# Minibinder variants against a bacterial octanoyltransferase

The target is a bacterial octanoyltransferase, an enzyme that transfers an octanoyl group during lipoic acid biosynthesis. The binding site combines an exposed strand edge, an adjacent helix with hydrophobic and acidic side chains, and loops bearing several arginines and a tryptophan.

Target sequence: MNTTLTVVDEDNPLAADRAVKVYTLGLTGYPEVHRLQQRLQSQRREGGGVDSLLLTEHRPVITLGRGHPEPDLRVPAESLSSQDIQVIPTERGGDITYHGPGQLVAYGVVDLKAWNCSVLDYVTGLEDTVIGVLGDWGVRGEHNPGARGVWVEGRKIASVGIHVRRWVTMHGIALNVDPDMSHFELINPCGLKDVEMTSLVKEAGKQIPVAEVAEAFVLHFCRVFEAKHEMVDMSQRTRAKA

The starting design is a 74-residue minibinder: SEFMTRKRDYEYDYEKTEGLVKAFLEGGGKLPKTDLKELIKILRREFNIDIPEEDVDDIFGELVKNIKYYLSKN

The predicted pose of the binder on its target:
């Protein structure tokens, strides 16, 4: 009695109610947004809430995914903390990566079952979203079947990794707009020789504010997933002051 | 050579994932436990997706639907 295998592809229009609330968080610490994702995922798993898209930049951090059991740091972790770079193990798929100012990080907390969207299609859609964004600035991004992410002529410009629990996602995709690229030298993706990282400002040959890229990301995300969006008004919450 | 082996592992693991999908279809919609754990490792490492073991059977079924649709169009 497994009828789910026969329905999706022939007569299933995309859900008319695919929708996300979009939160633009500014520059944040990784742990606080990680906890926010956990709360949103839990609420959504319990049948409540709505789907969310969180857009942020992070203060410098190195995160460790579950793709490899051992970290590939090129320096001792204590040396990184003296530079204000935390190293944080996470539950996402994938390996080690870096986040810092100038990198747009997009986290989807989405009930894929409600969207009638497979996990593989979701990850591909995140990549397609970034490819669309790059196109707005004349940069041609590509998938790489051998290595998830978005690539420009063999250089990696975006990293993707997610965690899914009971069909609800966490984590997402990070696009290098104008980060300090030297920080990627602090990590060594296990076994990958000759992987070069790049950024949108390097490939486009001009300065581009992360906020403009975030706006483009939302539009392409909604186009790719055929979803509606509502921007959450953060002016009272985020502008509450120092 | 070990570096080249890891490059080849990415390509091999993609083909291995296709093979696991075929085994799933031939096995009537189930994977043996050893293949399930191997699929989880492949998803984490090669596809950058983490799914707890208790969720994989349900979620993997949707992957199979996508593969069957793709194959039917070619």

Nothing here has been tested at the bench: the structures and all effects on binding are computed.

In the starting complex, the loop between binder helices 2 and 3 runs along the strand edge, where binder Asn48 and Asp50 form main-chain hydrogen bonds with target Ile162 and Val164. Between them, binder Ile49 sits among target Val119, Leu120, Val123 and Ile162. Helix 3 of the binder lies against target Trp167, while helix 1 makes contact only through Arg6, at target Cys190.

## D58V/K65Q

Predicted affinity is essentially unchanged by D58V/K65Q, both in binder helix 3. Asp58 hydrogen-bonds to target Trp167, and valine rests against that residue instead, apparently an even trade of a polar contact for a nonpolar one. Neither lysine nor glutamine at position 65 keeps in touch with the target. The starting design remains the best so far.

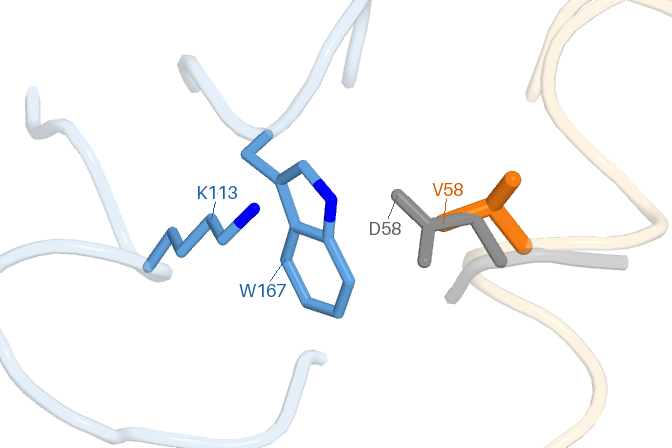
The D58V site, with the old side chain in gray, the new one in orange, and target Lys113 and Trp167 in blue. Only one of the repeated predictions is pictured each time, with dashes for its possible hydrogen bonds; the text counts only contacts that most of the models share.

## V64D/N66K

The helix 3 pair V64D/N66K has a neutral predicted effect. Binder Asn66 hydrogen-bonds to target Ser118, whereas the longer, positive lysine forms a salt bridge with target Asp121, and the binder shifts on the site. Position 64 has no lasting contact in either form. The salt bridge may only replace what is lost, though its effect cannot be separated from that of V64D. Neither mutation is kept.

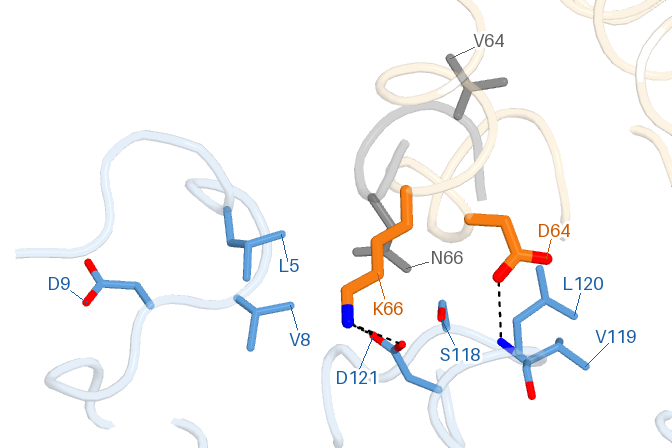
N66K and V64D, shown with target residues including Ser118, Val119, Leu120 and Asp121.

## L36K

With L36K, in binder helix 2, predicted affinity increases greatly. Neither leucine nor lysine makes a steady contact with the target here, but the binder settles into a shifted position. In helix 1, Tyr10 gains hydrogen bonds to target Ser118 and Asp121, and Tyr12 meets target Pro145, while binder Pro52 leaves target His163.

The closer involvement of helix 1 plausibly accounts for the gain, although the contacts do not explain how Lys36 brings it about. This candidate becomes the best design so far.

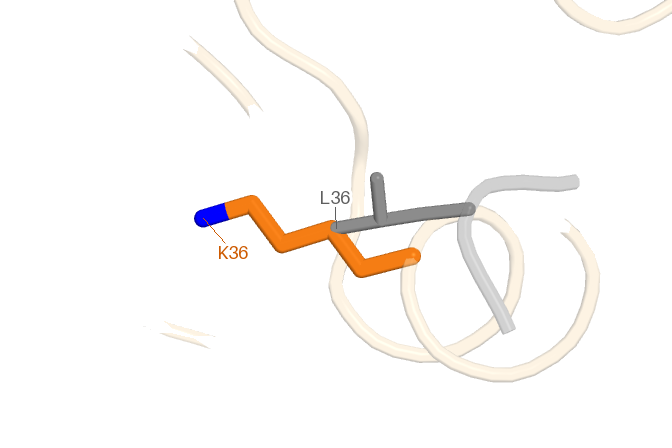
The L36K site, with no target residue near enough to be drawn.

## R8F/Y10F

The predicted effect of R8F/Y10F, in binder helix 1, is negative. Phenylalanine lacks the hydroxyl of Tyr10, and the hydrogen bonds to target Ser118 and Asp121 disappear. The binder takes up a different pose, with the backbone of Phe10 bonded to that of target Arg166. Position 8, previously out of steady contact, now grazes target Arg45 and Arg166.

Losing the hydroxyl is an attractive explanation, but with two mutations and a rearranged complex it remains an inference. The L36K design stays in place.

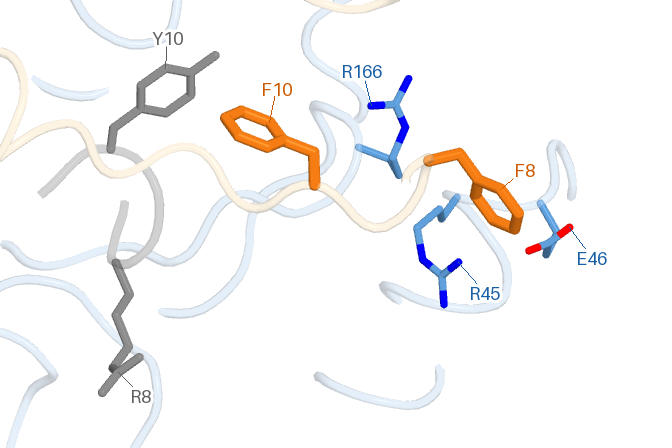
Y10F and R8F, with the old binder superposed on the new pose beside target Arg45, Glu46 and Arg166.

## E62M/Y69K

Predicted affinity increases when E62M/Y69K is added to binder helix 3. Glu62 lies against target Ser118 and Trp167; methionine keeps those neighbors and extends to Asn116 and Cys117. Position 69 has no stable contact before or after. Elsewhere, binder Asn66 gains a hydrogen bond to target Asp121, and binder Tyr10 loses its bond to Ser118. Binder Arg8 moves against target Thr124, near the similarly charged Arg148.

A flexible, nonpolar side chain probably suits the surface beside the tryptophan better than a carboxylate, but Y69K could also contribute. Both mutations are carried forward with L36K.

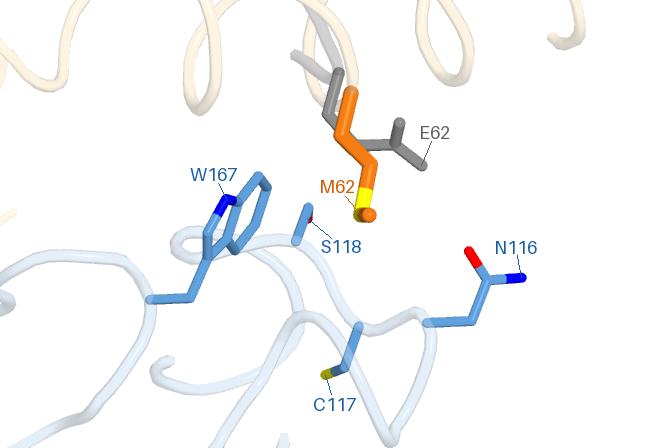
E62M among target Asn116, Cys117, Ser118 and Trp167.

## D13L

D13L, in binder helix 1, has a positive predicted effect. Both side chains lie against target Leu120, but leucine gives it a hydrophobic partner and presumably avoids the cost of shielding a charge from water.

The surrounding contacts adjust too. Binder Thr5 reaches target His143, and binder Arg6 gains contact with Thr124 and a salt bridge to Asp128. Binder Arg8 withdraws from target Thr124 and Arg148, possibly easing repulsion, and binder Ile49 loses touch with Leu120. The best design so far now carries D13L/L36K/E62M/Y69K.

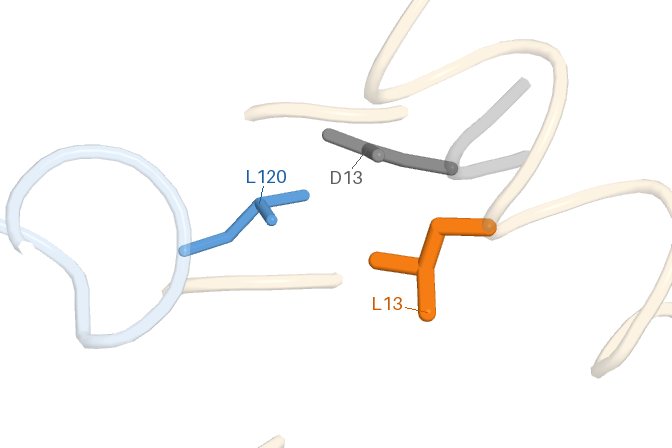
D13L next to target Leu120.

## D50Y

D50Y, in the binder's loop, leaves predicted affinity about where it was. The aspartate forms a salt bridge with target Arg66, hydrogen-bonds to His163 and touches Glu91 and Arg92. Tyrosine instead hydrogen-bonds to Arg66 and lies against it and His163. Nearby, binder Arg44 loses its backbone bond to target Gly94 but also escapes the like charge of Arg66, and binder Arg45 leaves target Gly67.

The main-chain bonds to target Ile162 and Val164 survive, which may be why so different a side chain is tolerated. Asp50 is retained.

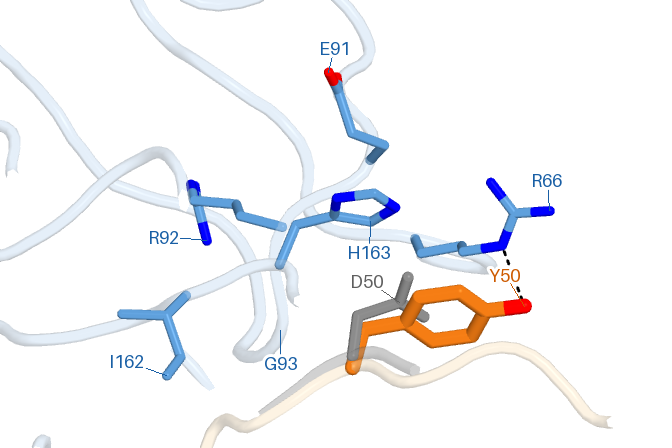
D50Y with target Arg66, Glu91, Arg92, Gly93, Ile162 and His163.

## D9N

There is no appreciable predicted effect from D9N in binder helix 1. Asparagine preserves the contact with target Leu120 and the hydrogen bond to Thr124, while the salt bridge to target Arg148 becomes a hydrogen bond. This suggests that size and hydrogen bonding matter more here than a full charge. The mutation is not adopted.

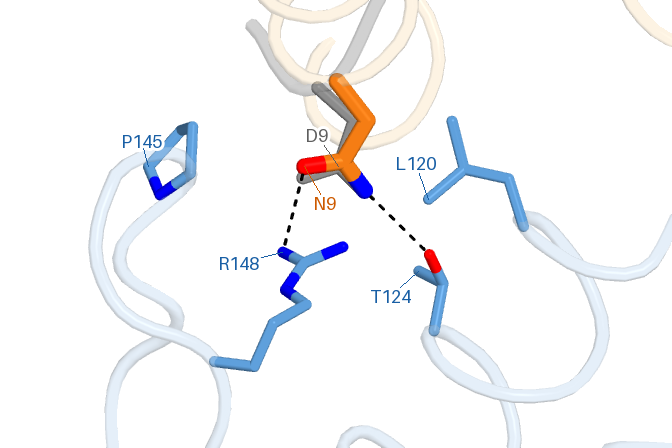
D9N with target Leu120, Thr124, Pro145 and Arg148.

## D58L

Predicted affinity holds steady with D58L in binder helix 3. Leucine stays against target Trp167 but gives up the aspartate's hydrogen bond, and binder Met62 loses contact with target Asn116. As with valine, nonpolar contact seems to compensate without adding anything, and the best design so far is unchanged.

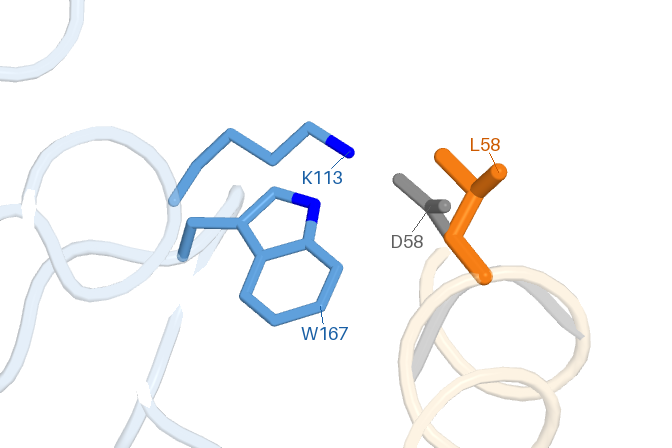
D58L beside target Lys113 and Trp167.

## R45K

The conservative mutation R45K, in binder helix 2, is predicted to be neutral. Arginine rests on target Gly67, whereas lysine only brushes it. Since loosening this contact makes little difference, it probably contributes little. Arg45 stays.

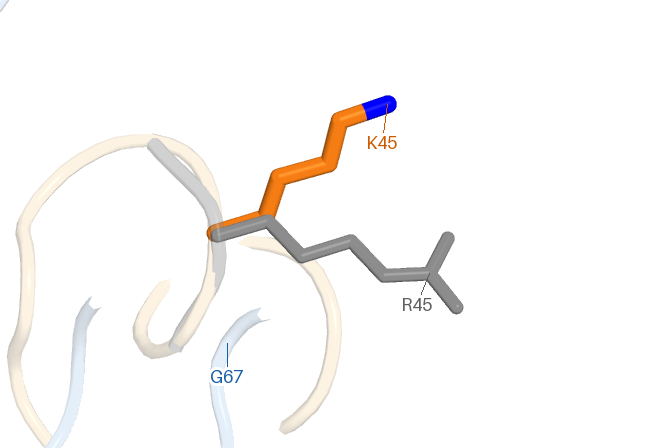
R45K near target Gly67.

## D58F

For D58F, predicted affinity is about level with the best design so far. The phenyl ring on binder helix 3 touches target Lys113 as well as Trp167, but cannot reproduce the aspartate's hydrogen bond to the tryptophan. Even this broader nonpolar contact appears to be worth no more than the polar one, and the candidate is set aside.

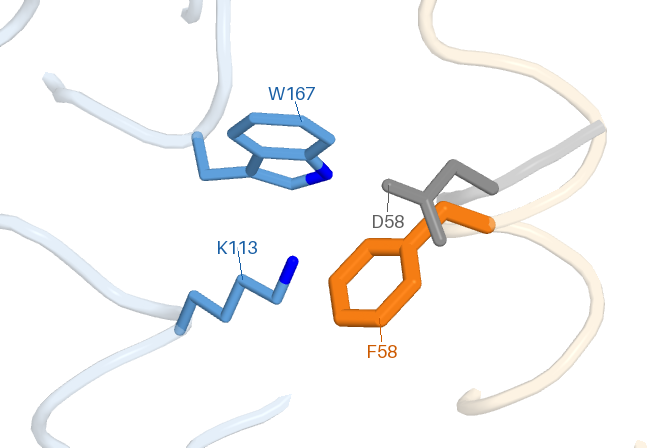
D58F alongside target Lys113 and Trp167.

## R8M

R8M, in binder helix 1, makes no clear difference to predicted affinity. Arginine only skims target Pro145, and methionine settles more fully against it. A nonpolar chain is a reasonable match for a proline ring, but the contact may be too peripheral to matter. The binder keeps Arg8.

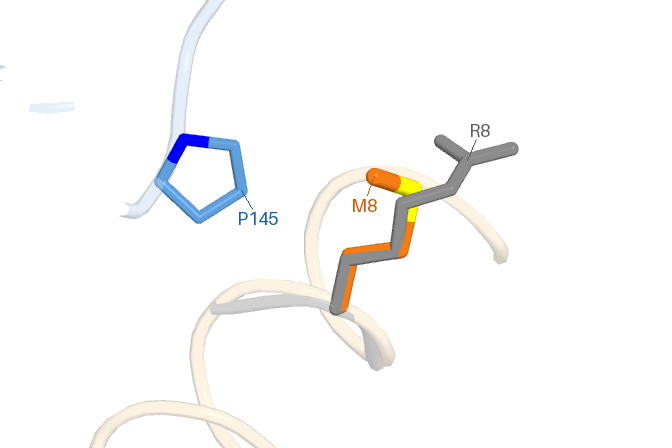
R8M next to target Pro145.

## R45L

The predicted effect of R45L in binder helix 2 is negligible. Leucine takes over the contact with target Gly67. Binder Ile51 now meets target Val164, while binder Asp50 parts from target Glu91 and Arg92. Together with R45K, this suggests that position 45 needs neither arginine's shape nor its charge. The mutation is not carried forward.

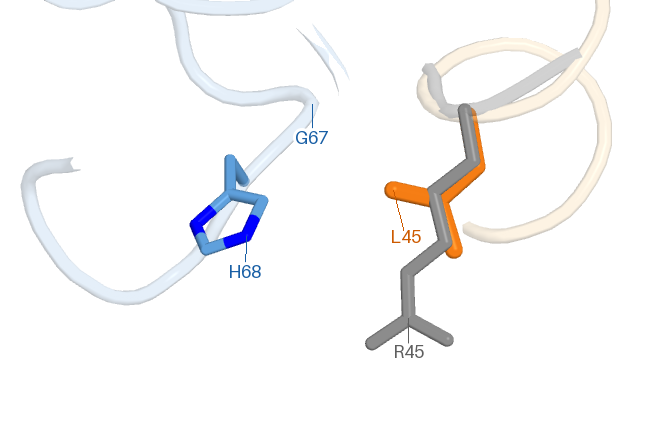
R45L with target Gly67 and His68.

## E54N/I59Y

Introducing E54N/I59Y into binder helix 3 leaves predicted affinity much the same. Ile59 sits against target Val119 and Trp167. Tyrosine preserves that packing, reaches target Val164, and hydrogen-bonds to the backbone at Arg166 and Trp167. Meanwhile, binder Asn54 lacks the glutamate's glancing contact with target Arg165.

The contacts do not explain why the richer interface brings no gain; the two mutations might offset each other. Neither is kept.

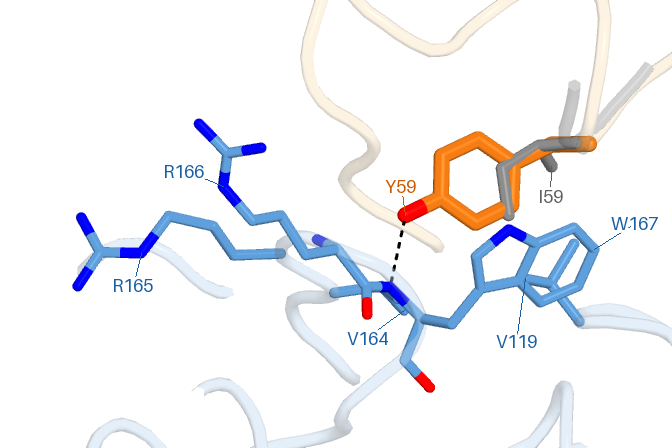
I59Y with target Val119, Val164, Arg165, Arg166 and Trp167.

## R6Y

With R6Y in binder helix 1, the predicted effect is neutral. Arginine forms salt bridges with target Asp121 and Asp128 and lies across Thr124. Tyrosine loses the charge pairing but covers Asp121 and Thr124. Salt bridges at a protein surface often yield little net energy because water competes for the charges, so ring packing may be an adequate substitute. Arg6 remains.

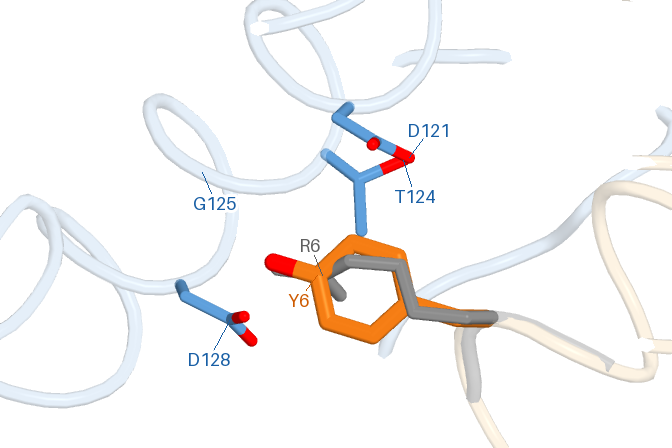
R6Y with target Asp121, Thr124, Gly125 and Asp128.

## L13Y

Predicted affinity scarcely moves with L13Y in binder helix 1. Tyrosine leans on target Leu120 as leucine does, though binder Asp9 loses its own contact with that residue. Taken with the earlier aspartate, the position seems to favor nonpolar surface, whether aliphatic or aromatic. The design keeps Leu13.

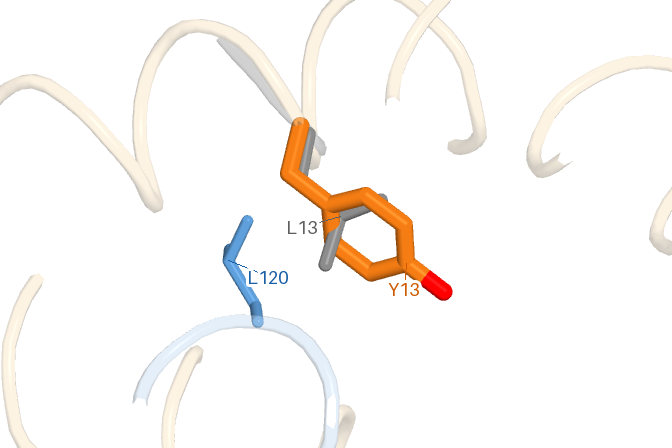
L13Y beside target Leu120.

## N48M

The binder loop mutation N48M has little predicted effect. Methionine cannot make the asparagine's side-chain hydrogen bond to the backbone of target Val160, but it lies against that residue and still touches Gly94 and Arg148. The main-chain bond to target Ile162 persists, which, as at position 50, may explain the tolerance. Asn48 is retained.

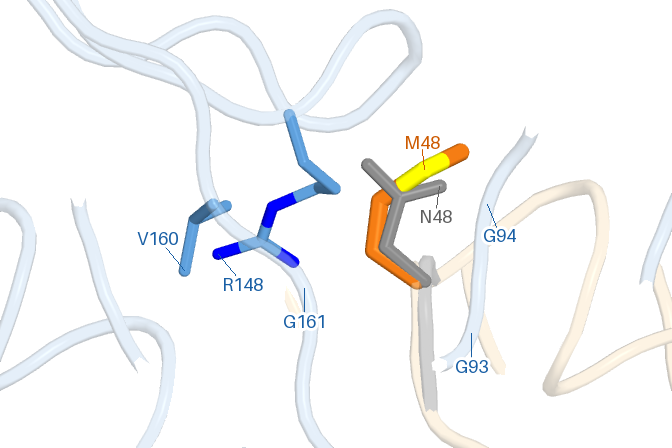
N48M among target Gly93, Gly94, Arg148, Val160 and Gly161.

## D13L/L36K/E62M/Y69K and what the site favors

The best design overall is D13L/L36K/E62M/Y69K. Its predicted affinity is far higher than that of the starting design, and its interface is modelled with confidence.

Final sequence: SEFMTRKRDYEYLYEKTEGLVKAFLEGGGKLPKTDKKELIKILRREFNIDIPEEDVDDIFGMLVKNIKKYLSKN

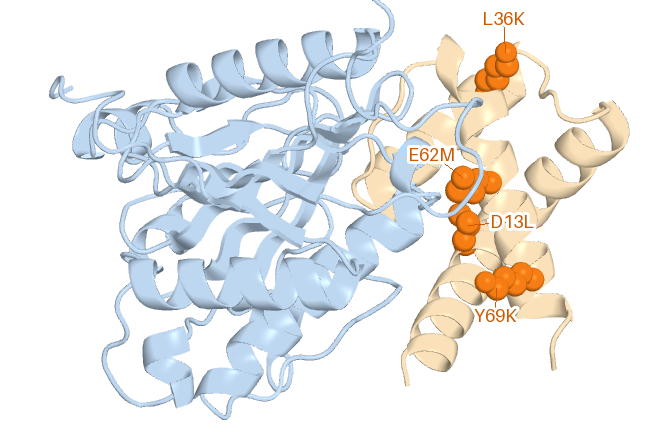
The whole final complex, with the target in pale blue, the binder in pale orange, and side chains that differ from the start as orange spheres.

The predictions favor a binder that pairs its loop backbone with the target strand at Ile162 and Val164 and supports that pairing with its helices. Binder positions 48 and 50 each accept a quite different side chain with the main-chain bonds intact. Between them, Ile49 supplies hydrophobic contact with target Val119, Val123 and Ile162, although no candidate tests it.

On binder helix 1, the clearest predicted preference is for leucine or tyrosine at position 13, facing target Leu120. Aspartate or asparagine serves at position 9, toward target Thr124 and Arg148, and Tyr10 offers a hydroxyl to target Ser118 and Asp121. On helix 3, the favored design places Ile59 and Met62 against target Trp167, with the benefit of Met62 seen only alongside Lys69. Away from the interface, lysine is strongly favored over leucine at binder position 36, apparently through an indirect effect on the pose.

The predictions argue against a carboxylate facing target Leu120 from position 13, against the R8F/Y10F pair and, less certainly, against glutamate at position 62. Extra hydrophobic surface at binder positions 6, 8, 45 or 58 brings no predicted gain, so those can stay polar.